Designing a minibinder for a CYTH domain-containing protein

The target is a CYTH domain-containing protein, or possibly one domain of it. The site is a largely hydrophobic face of beta strands, bordered by loops and a helix. The binder is a 66-residue minibinder that meets this face with two helices and the loop between them. All structures and effects described here are computed predictions, and none has been measured in the lab.

Target sequence: MPIEIERKFLLATDDWRAAVEHSEPMAQGYLVGAQALRDGSARASVRARLAGEQAWLNIKAATPGIARAEFEYAIPASDARALLATLCDGVLEKTRHHVRVDGVLFEVDEFQGDNRGLVVAEVELPAVDAPFPRPPWLGREVSALVRYYNVNLIAHPYRQWSPAERAAEDAAC

Starting binder sequence: SLEADLREMRELEQKLDQLQGAYVLLEKIKEKSGLESIAEIAEDIRQEIENTLREMREVQARIDAN

This is the structural model for those sequences.
């Protein structure tokens, strides 16, 4: 597989909503190790993910350096919902909207719960400098701002952002 | 070679440690959740632990024969 290259953008307008081809609910959360992974004390993480009616349990060793064991198992969506509802300290919830522009897929994530109010567009590219269309609804790029990444949105959700943290979002509009 | 076998043993020991850590966590989740899917995953990890131990015995035998 190529290196995962992903660029993240805020939305300048809501015009993308008229172009949505498909939407699916998504959720993920750590059952074990979210905080411990950040401070380095855990040796493995256990994460549940839900995307539409598909779900997985992911187990990943937190090993510095050499090889990291990673196990991913499909589980019933109902089991993932139960795990996310009862055994996770924080759950990232969003609706992923699929918007295609000139053959390029933009995934527009509309967040819920503790991240309600945040909307982020993502595009996955085959290379760092690969061209992609810039529709008028695409706003400021936030790829360099780590607070917009899933692990950080779980740990420090949008609801808790300071005015300074939110200012990048407001300025991009 | 002996060097390759020693490197393989180190890798298996790290894999075993990672699997054992994962197993402990899965057993806790199994107990708390009661979900059959979690029990199946825990059993799969337990079997992988046994496979890793068997591989380590095979590598150790090669090391000992050298």
């Amino acid at each position: 597989m190529p290196i995962e290259i992903e660029r993240k953008f805020l939305l300048a307008t809501d015009d993308w909503r008229a172009a949505v081809e498909h939407s699916e609910p998504m959720a993920q959360g750590y059952l074990v190790g979210a905080q411990a992974l950040r401070d380095g004390s855990a040796r493995a993480s256990v994460r549940a993910r839900l995307a539409g009616e598909q779900a997985w349990l992911n187990i990943k060793a937190a090993t510095p350096g050499i090889a990291r064991a990673e196990f991913e198992y499909a589980i019933p969506a109902s089991d993932a919902r139960a795990l996310l509802a009862t055994l996770c300290d924080g759950v990232l919830e969003k609706t992923r909207h699929h918007v295609r522009v000139d053959g390029v897929l933009f995934e527009v994530d509309e967040f819920q719960g503790d991240n309600r109010g945040l909307v982020v567009a993502e595009v996955e590219l085959p290379a760092v400098d690969a061209p992609f269309p810039r529709p008028p609804w695409l706003g400021r790029e936030v790829s360099a701002l780590v607070r917009y990444y899933n692990v950080n949105l779980i740990a420090h959700p949008y609801r808790q952002w300071s005015p300074a943290e939110r200012a990048a979002e407001d300025a991009a509009c | 070679s002996l060097e390759a076998d020693l490197r393989e043993m180190r890798e298996l020991e790290q894999k075993l440690d990672q699997l054992q850590g994962a197993y402990v966590l899965l057993e806790k989740i199994k107990e708390k959740s009661g979900l059959e899917s979690i029990a199946e995953i825990a059993e799969d990890i337990r079997q992988e632990i046994e496979n890793t131990l068997r591989e380590m015995r095979e590598v150790q035998a090669r090391i000992d024969a050298n």

Each round makes one change to the current lead, meaning the best design so far, beginning with the starting binder.

In round 1, Q14F likely leaves the binder neither tighter nor looser. Binder Q14, in helix 1, has no stable contact with the target, while the phenylalanine rests against target A67. Touching one small loop residue apparently adds little, and the change is not kept.

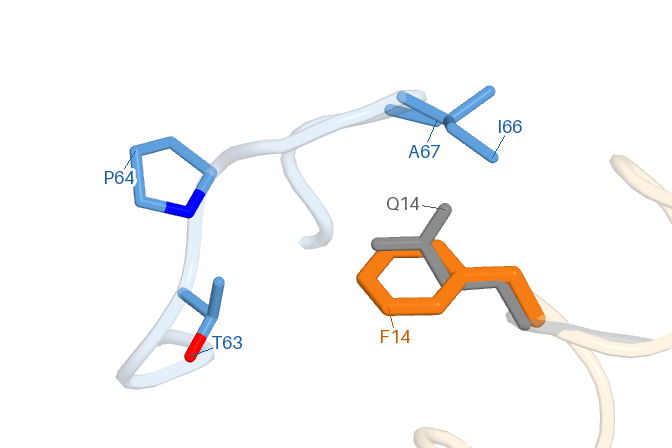
Q14F, with the old side chain in gray, the new one in orange and target T63, P64, I66 and A67 in blue. The close-ups each come from a single predicted structure, whose polar contacts are dashed; the text follows the consensus of the predictions, so the two can differ.

Bearing S37Y in round 2, the binder is predicted to bind much less strongly. Binder S37, in helix 2, sits against target I75 and hydrogen bonds to target D79. With tyrosine, no reliable bound arrangement emerges. Both side chains carry a hydroxyl, but tyrosine holds it at the far end of a ring, probably too far out to do the same job. S37 stays.

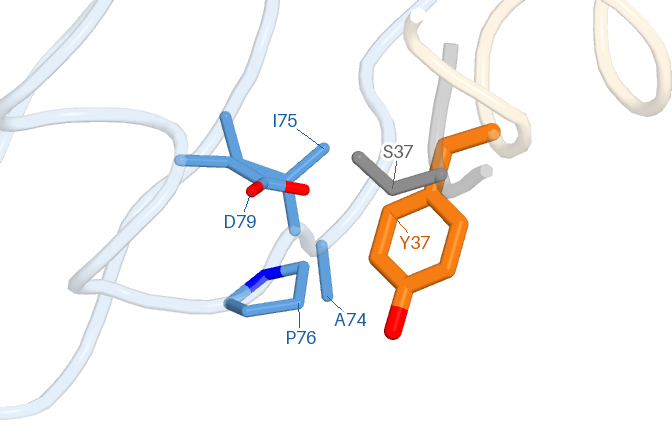
S37Y beside target A74, I75, P76 and D79.

In round 3, I29M is computed to be very unfavorable for binding. Binder I29, in helix 1, nestles against target strand residues L31 and V46, and the methionine variant cannot be placed on the target with confidence. Since both residues are hydrophobic, shape may be what matters, with branched isoleucine fitting where a longer, floppier chain does not. I29 is retained.

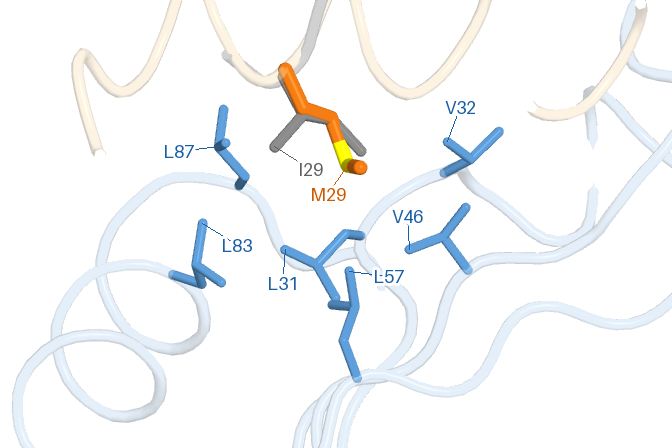
I29M among target L31, V32, V46, L57, L83 and L87.

Applied in round 4, S33I is predicted to be highly detrimental to binding. Binder S33, at the end of helix 1, only grazes target L83 and L87. Two leucines might seem good partners for isoleucine, yet the variant has no dependable binding geometry. There may be too little room for it, and the change is dropped.

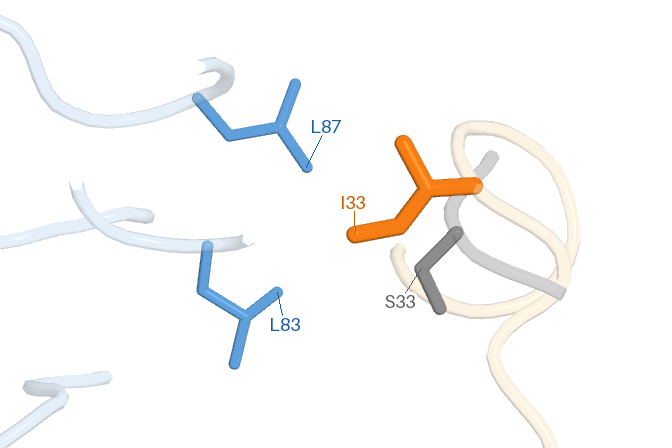
S33I next to target L83 and L87.

Round 5 brings D44V, which likely makes the binder about as tight as the current lead. Binder D44, in helix 2, brushes target Y73, and valine packs more fully against that ring. The added nonpolar contact brings no clear benefit, so the aspartate remains.

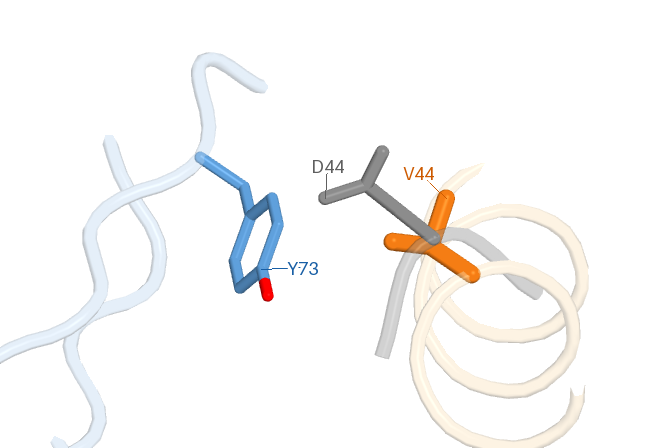
D44V alongside target Y73.

With S37K in round 6, the binder is expected to bind less strongly. Lysine could in principle replace the serine's hydrogen bond to target D79 with a salt bridge, but the modelled complex is too uncertain to show one. Together with S37Y, this suggests that the spot beside target I75 and D79 suits a short side chain. The lead keeps its serine.

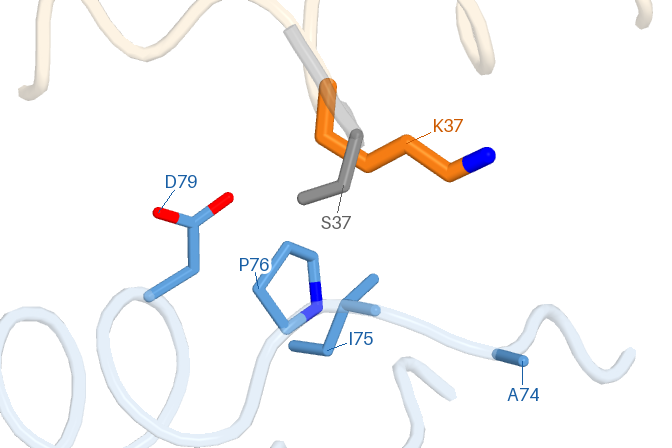
S37K with target A74, I75, P76 and D79.

In round 7, L35H is modelled as strongly unfavorable for binding. Binder L35 lies in the loop between the helices and leans on D79 and L83 of the target helix. The histidine variant finds no convincing position on the target. A flat, more polar ring is plausibly a poor substitute for leucine here, and L35 stays.

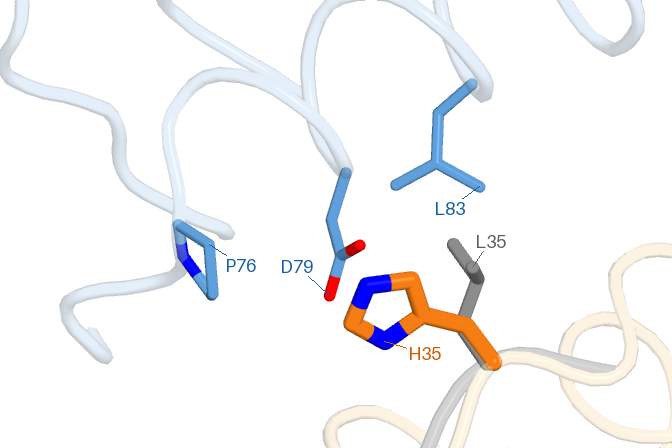
L35H laid onto the earlier design's pose, with target P76, D79 and L83.

Round 8's change, L19W, is predicted to be detrimental to binding. Binder L19, in helix 1, packs against target F71. Tryptophan does too, and binder Q18 gains a contact with target T63, so the contacts alone don't explain the loss. The bulkier ring may simply fit less comfortably. It is not carried forward.

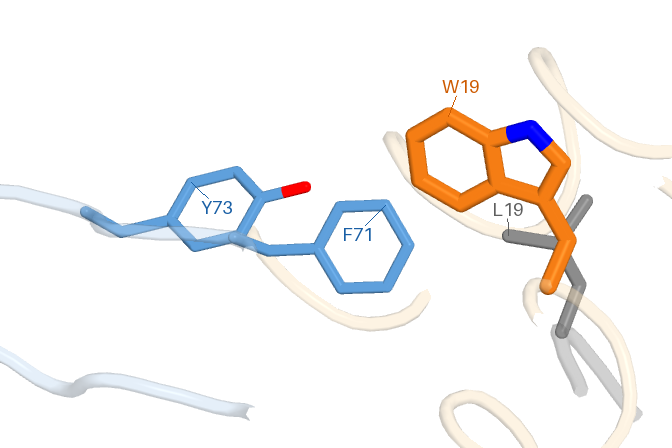
L19W near target F71 and Y73.

In round 9, L35Y likely makes a far looser binder. Where the loop leucine lies against target D79 and L83, tyrosine leaves the binder without a trustworthy placement. As with histidine, a rigid ring with a polar group seems ill suited to this part of the target helix. The lead is unchanged.

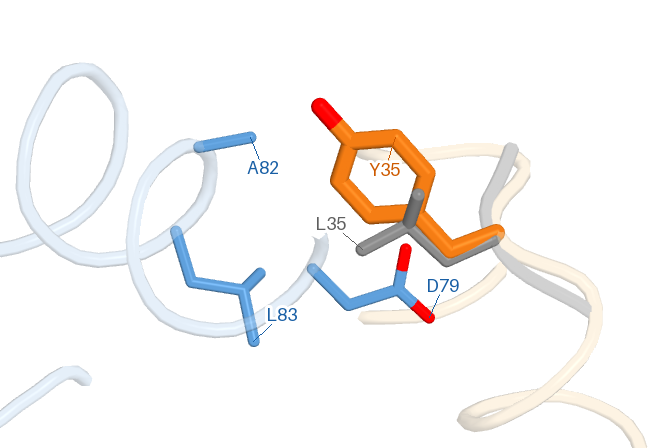
L35Y beside target D79, A82 and L83.

Carrying E48H in round 10, the binder is predicted to bind the target more strongly. Position 48 is in binder helix 2, and neither the glutamate nor the histidine makes a persistent target contact, so direct contacts don't account for the gain. Removing a negative charge from an acidic binder might help, though that is conjecture. The E48H variant becomes the current lead.

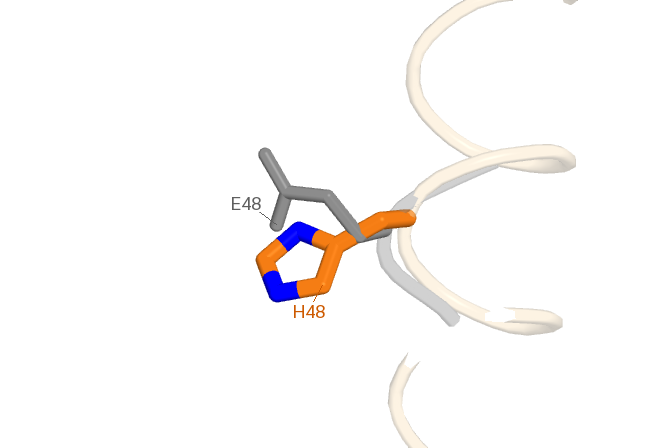
E48H, with no target residue close enough to be drawn.

In round 11, A22I is computed to be favorable for binding. In the current lead, binder A22 in helix 1 only just reaches target I59, whereas isoleucine packs against both I59 and F71. Binder H48 now also meets target F71, while binder L25 loses its contact with target V46. The larger side chain probably fills space over the hydrophobic strands that alanine leaves empty. A22I joins E48H in the lead.

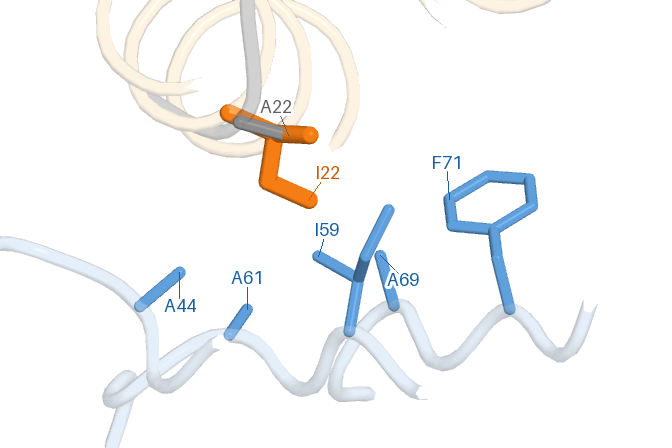
A22I among target A44, I59, A61, A69 and F71.

Applied to this lead in round 12, S33W is predicted to be severely detrimental to binding. The binder's serine makes only glancing contact with target L83 and L87, and with tryptophan no credible complex is obtained. This fits the idea of limited room at the end of helix 1. The change is discarded.

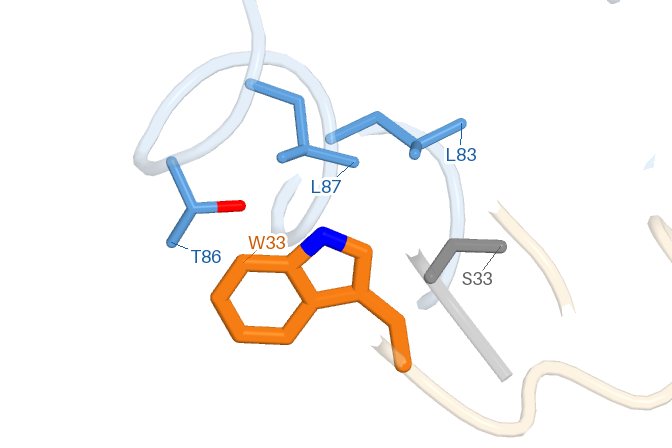
S33W next to target L83, T86 and L87.

In round 13, R10F likely makes the binder neither tighter nor looser. Neither side chain at this early helix 1 position holds a contact with the target, although binder L25 picks up one with target A42. A hydrophobic ring presumably offers little without a surface to bury against, so R10 stays.

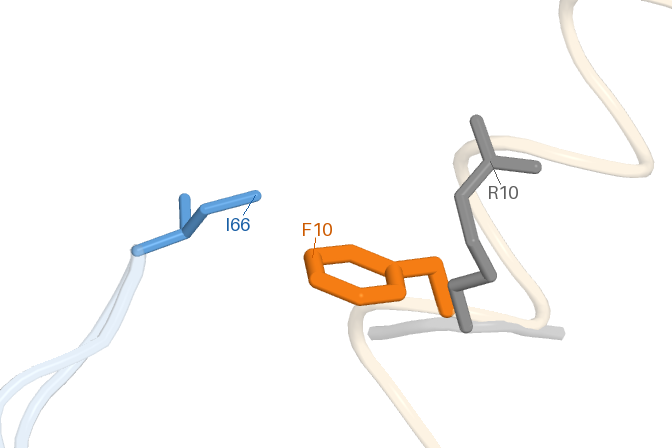
R10F with target I66.

Bearing S33F in round 14, the binder is expected to bind far less strongly. Unlike the lightly touching serine, phenylalanine packs against target T86 and L87. Binder I22 also gains target A44, and binder L25 regains target V46. However, binder Q18 loses its hydrogen bonds to the backbone of target A67 and A69, and I22 comes away from target F71. Bulk at the end of helix 1 may shift the helix at the expense of contacts farther along it. Serine is kept.

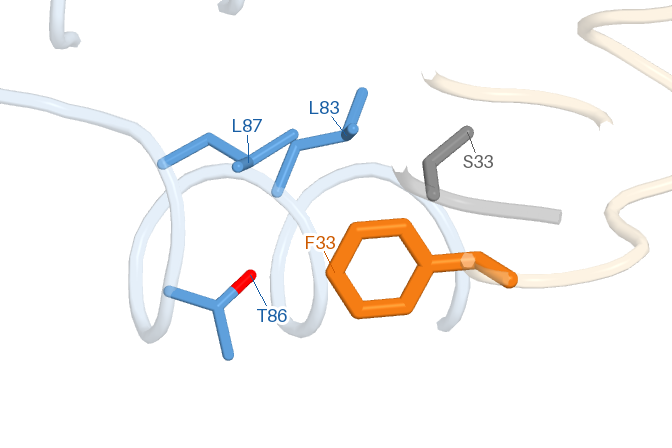
S33F beside target L83, T86 and L87.

Round 15 repeats L35Y, now on the E48H+A22I lead, and it is again modelled as very unfavorable for binding. This time the tyrosine can be placed. It keeps the leucine's contacts with target D79 and L83 and adds target A82, while binder L25 reaches target A42. These contacts don't explain the drop, but the same outcome in two backgrounds suggests a poor match for the loop position itself. L35 remains.

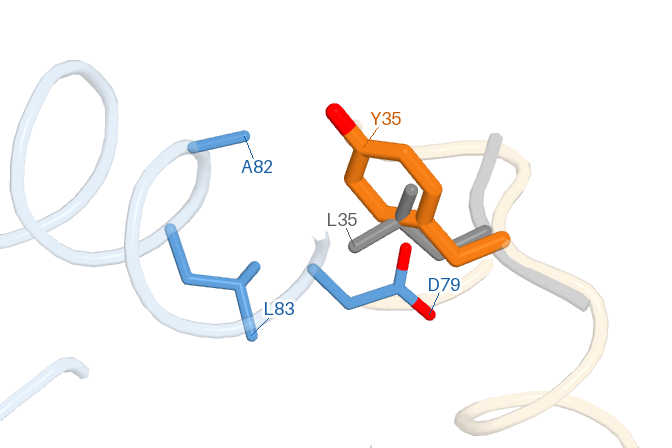
L35Y in the E48H+A22I binder, with target D79, A82 and L83.

Applied in round 16, L25E is predicted to be neutral for binding. Binder L25, in helix 1, rests on target A44. Glutamate lies along target A42, R43 and A44 and hydrogen bonds to the R43 backbone, while binder I22 gains target A44 and A61. The cost of partly shielding a charge from water may cancel these additions. The change is not adopted.

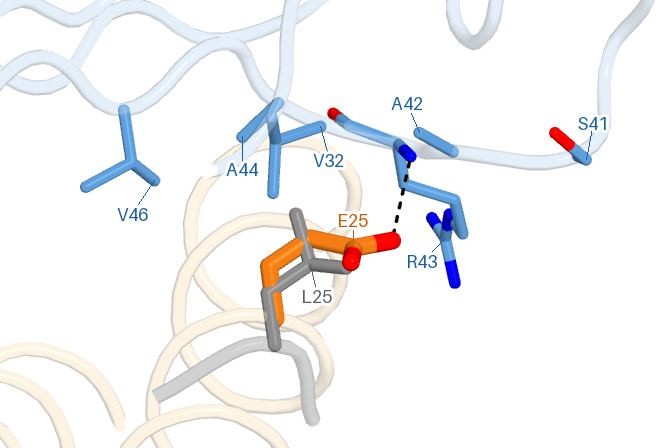
L25E among target V32, S41, A42, R43, A44 and V46.

In round 17, D17H likely leaves binding about as tight as before. Binder D17, in helix 1, forms a salt bridge and a backbone hydrogen bond with target R43. Histidine keeps the backbone bond and trades the salt bridge for a hydrogen bond and packing with the same arginine, while binder L25 gains target A42. The exchange looks roughly even, and D17 stays.

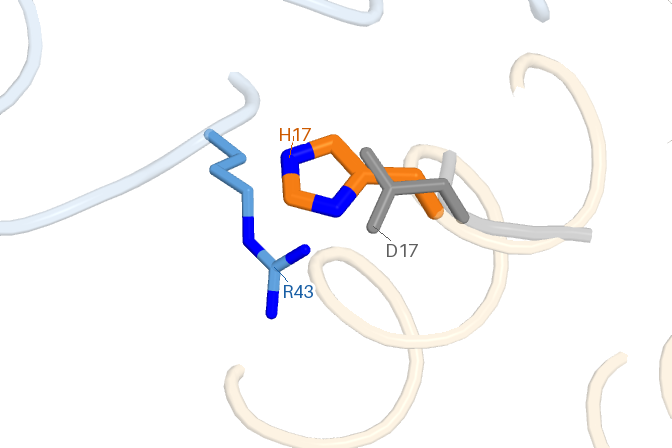
D17H alongside target R43.

The best design overall is E48H+A22I. It is predicted to be a far better binder than the start, and its interface is modelled with confidence.

Final binder sequence: SLEADLREMRELEQKLDQLQGIYVLLEKIKEKSGLESIAEIAEDIRQHIENTLREMREVQARIDAN

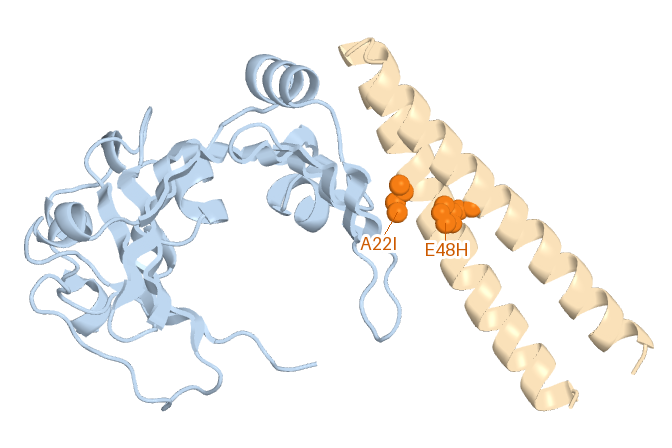
The whole final complex, with the target in pale blue, the binder in pale orange and the changed side chains, I22 and H48, as orange spheres.

So what does this target want? The predictions favor a well-fitted aliphatic surface over its strands. From binder helix 1, L19, I22 and L26 cover target F71 and I59, and I29 covers target L31 and V46. From helix 2, I38, I41 and I45 meet target L57, Y73 and F71, though these three binder positions are not varied here. Isoleucine is preferred to alanine at 22 and to methionine at 29, and leucine to tryptophan at 19. Histidine is preferred to glutamate at 48, although its benefit appears before it touches target F71.

Near the target helix, the predictions favor small serines at binder positions 33 and 37, the latter hydrogen bonding to target D79, with leucine at 35. At the target's loops, binder Q18 bonds to the backbone of A67 and A69, and either aspartate or histidine at binder position 17 can engage target R43. Binder positions 10, 14, 25 and 44 each tolerate the one alternative tried, without gain.

The changes to avoid, by these predictions, are bulkier side chains at 33 and 37, polar rings at 35, methionine at 29 and tryptophan at 19. Extra contacts alone are a poor guide, since several variants add them and are predicted to bind no better, or much worse.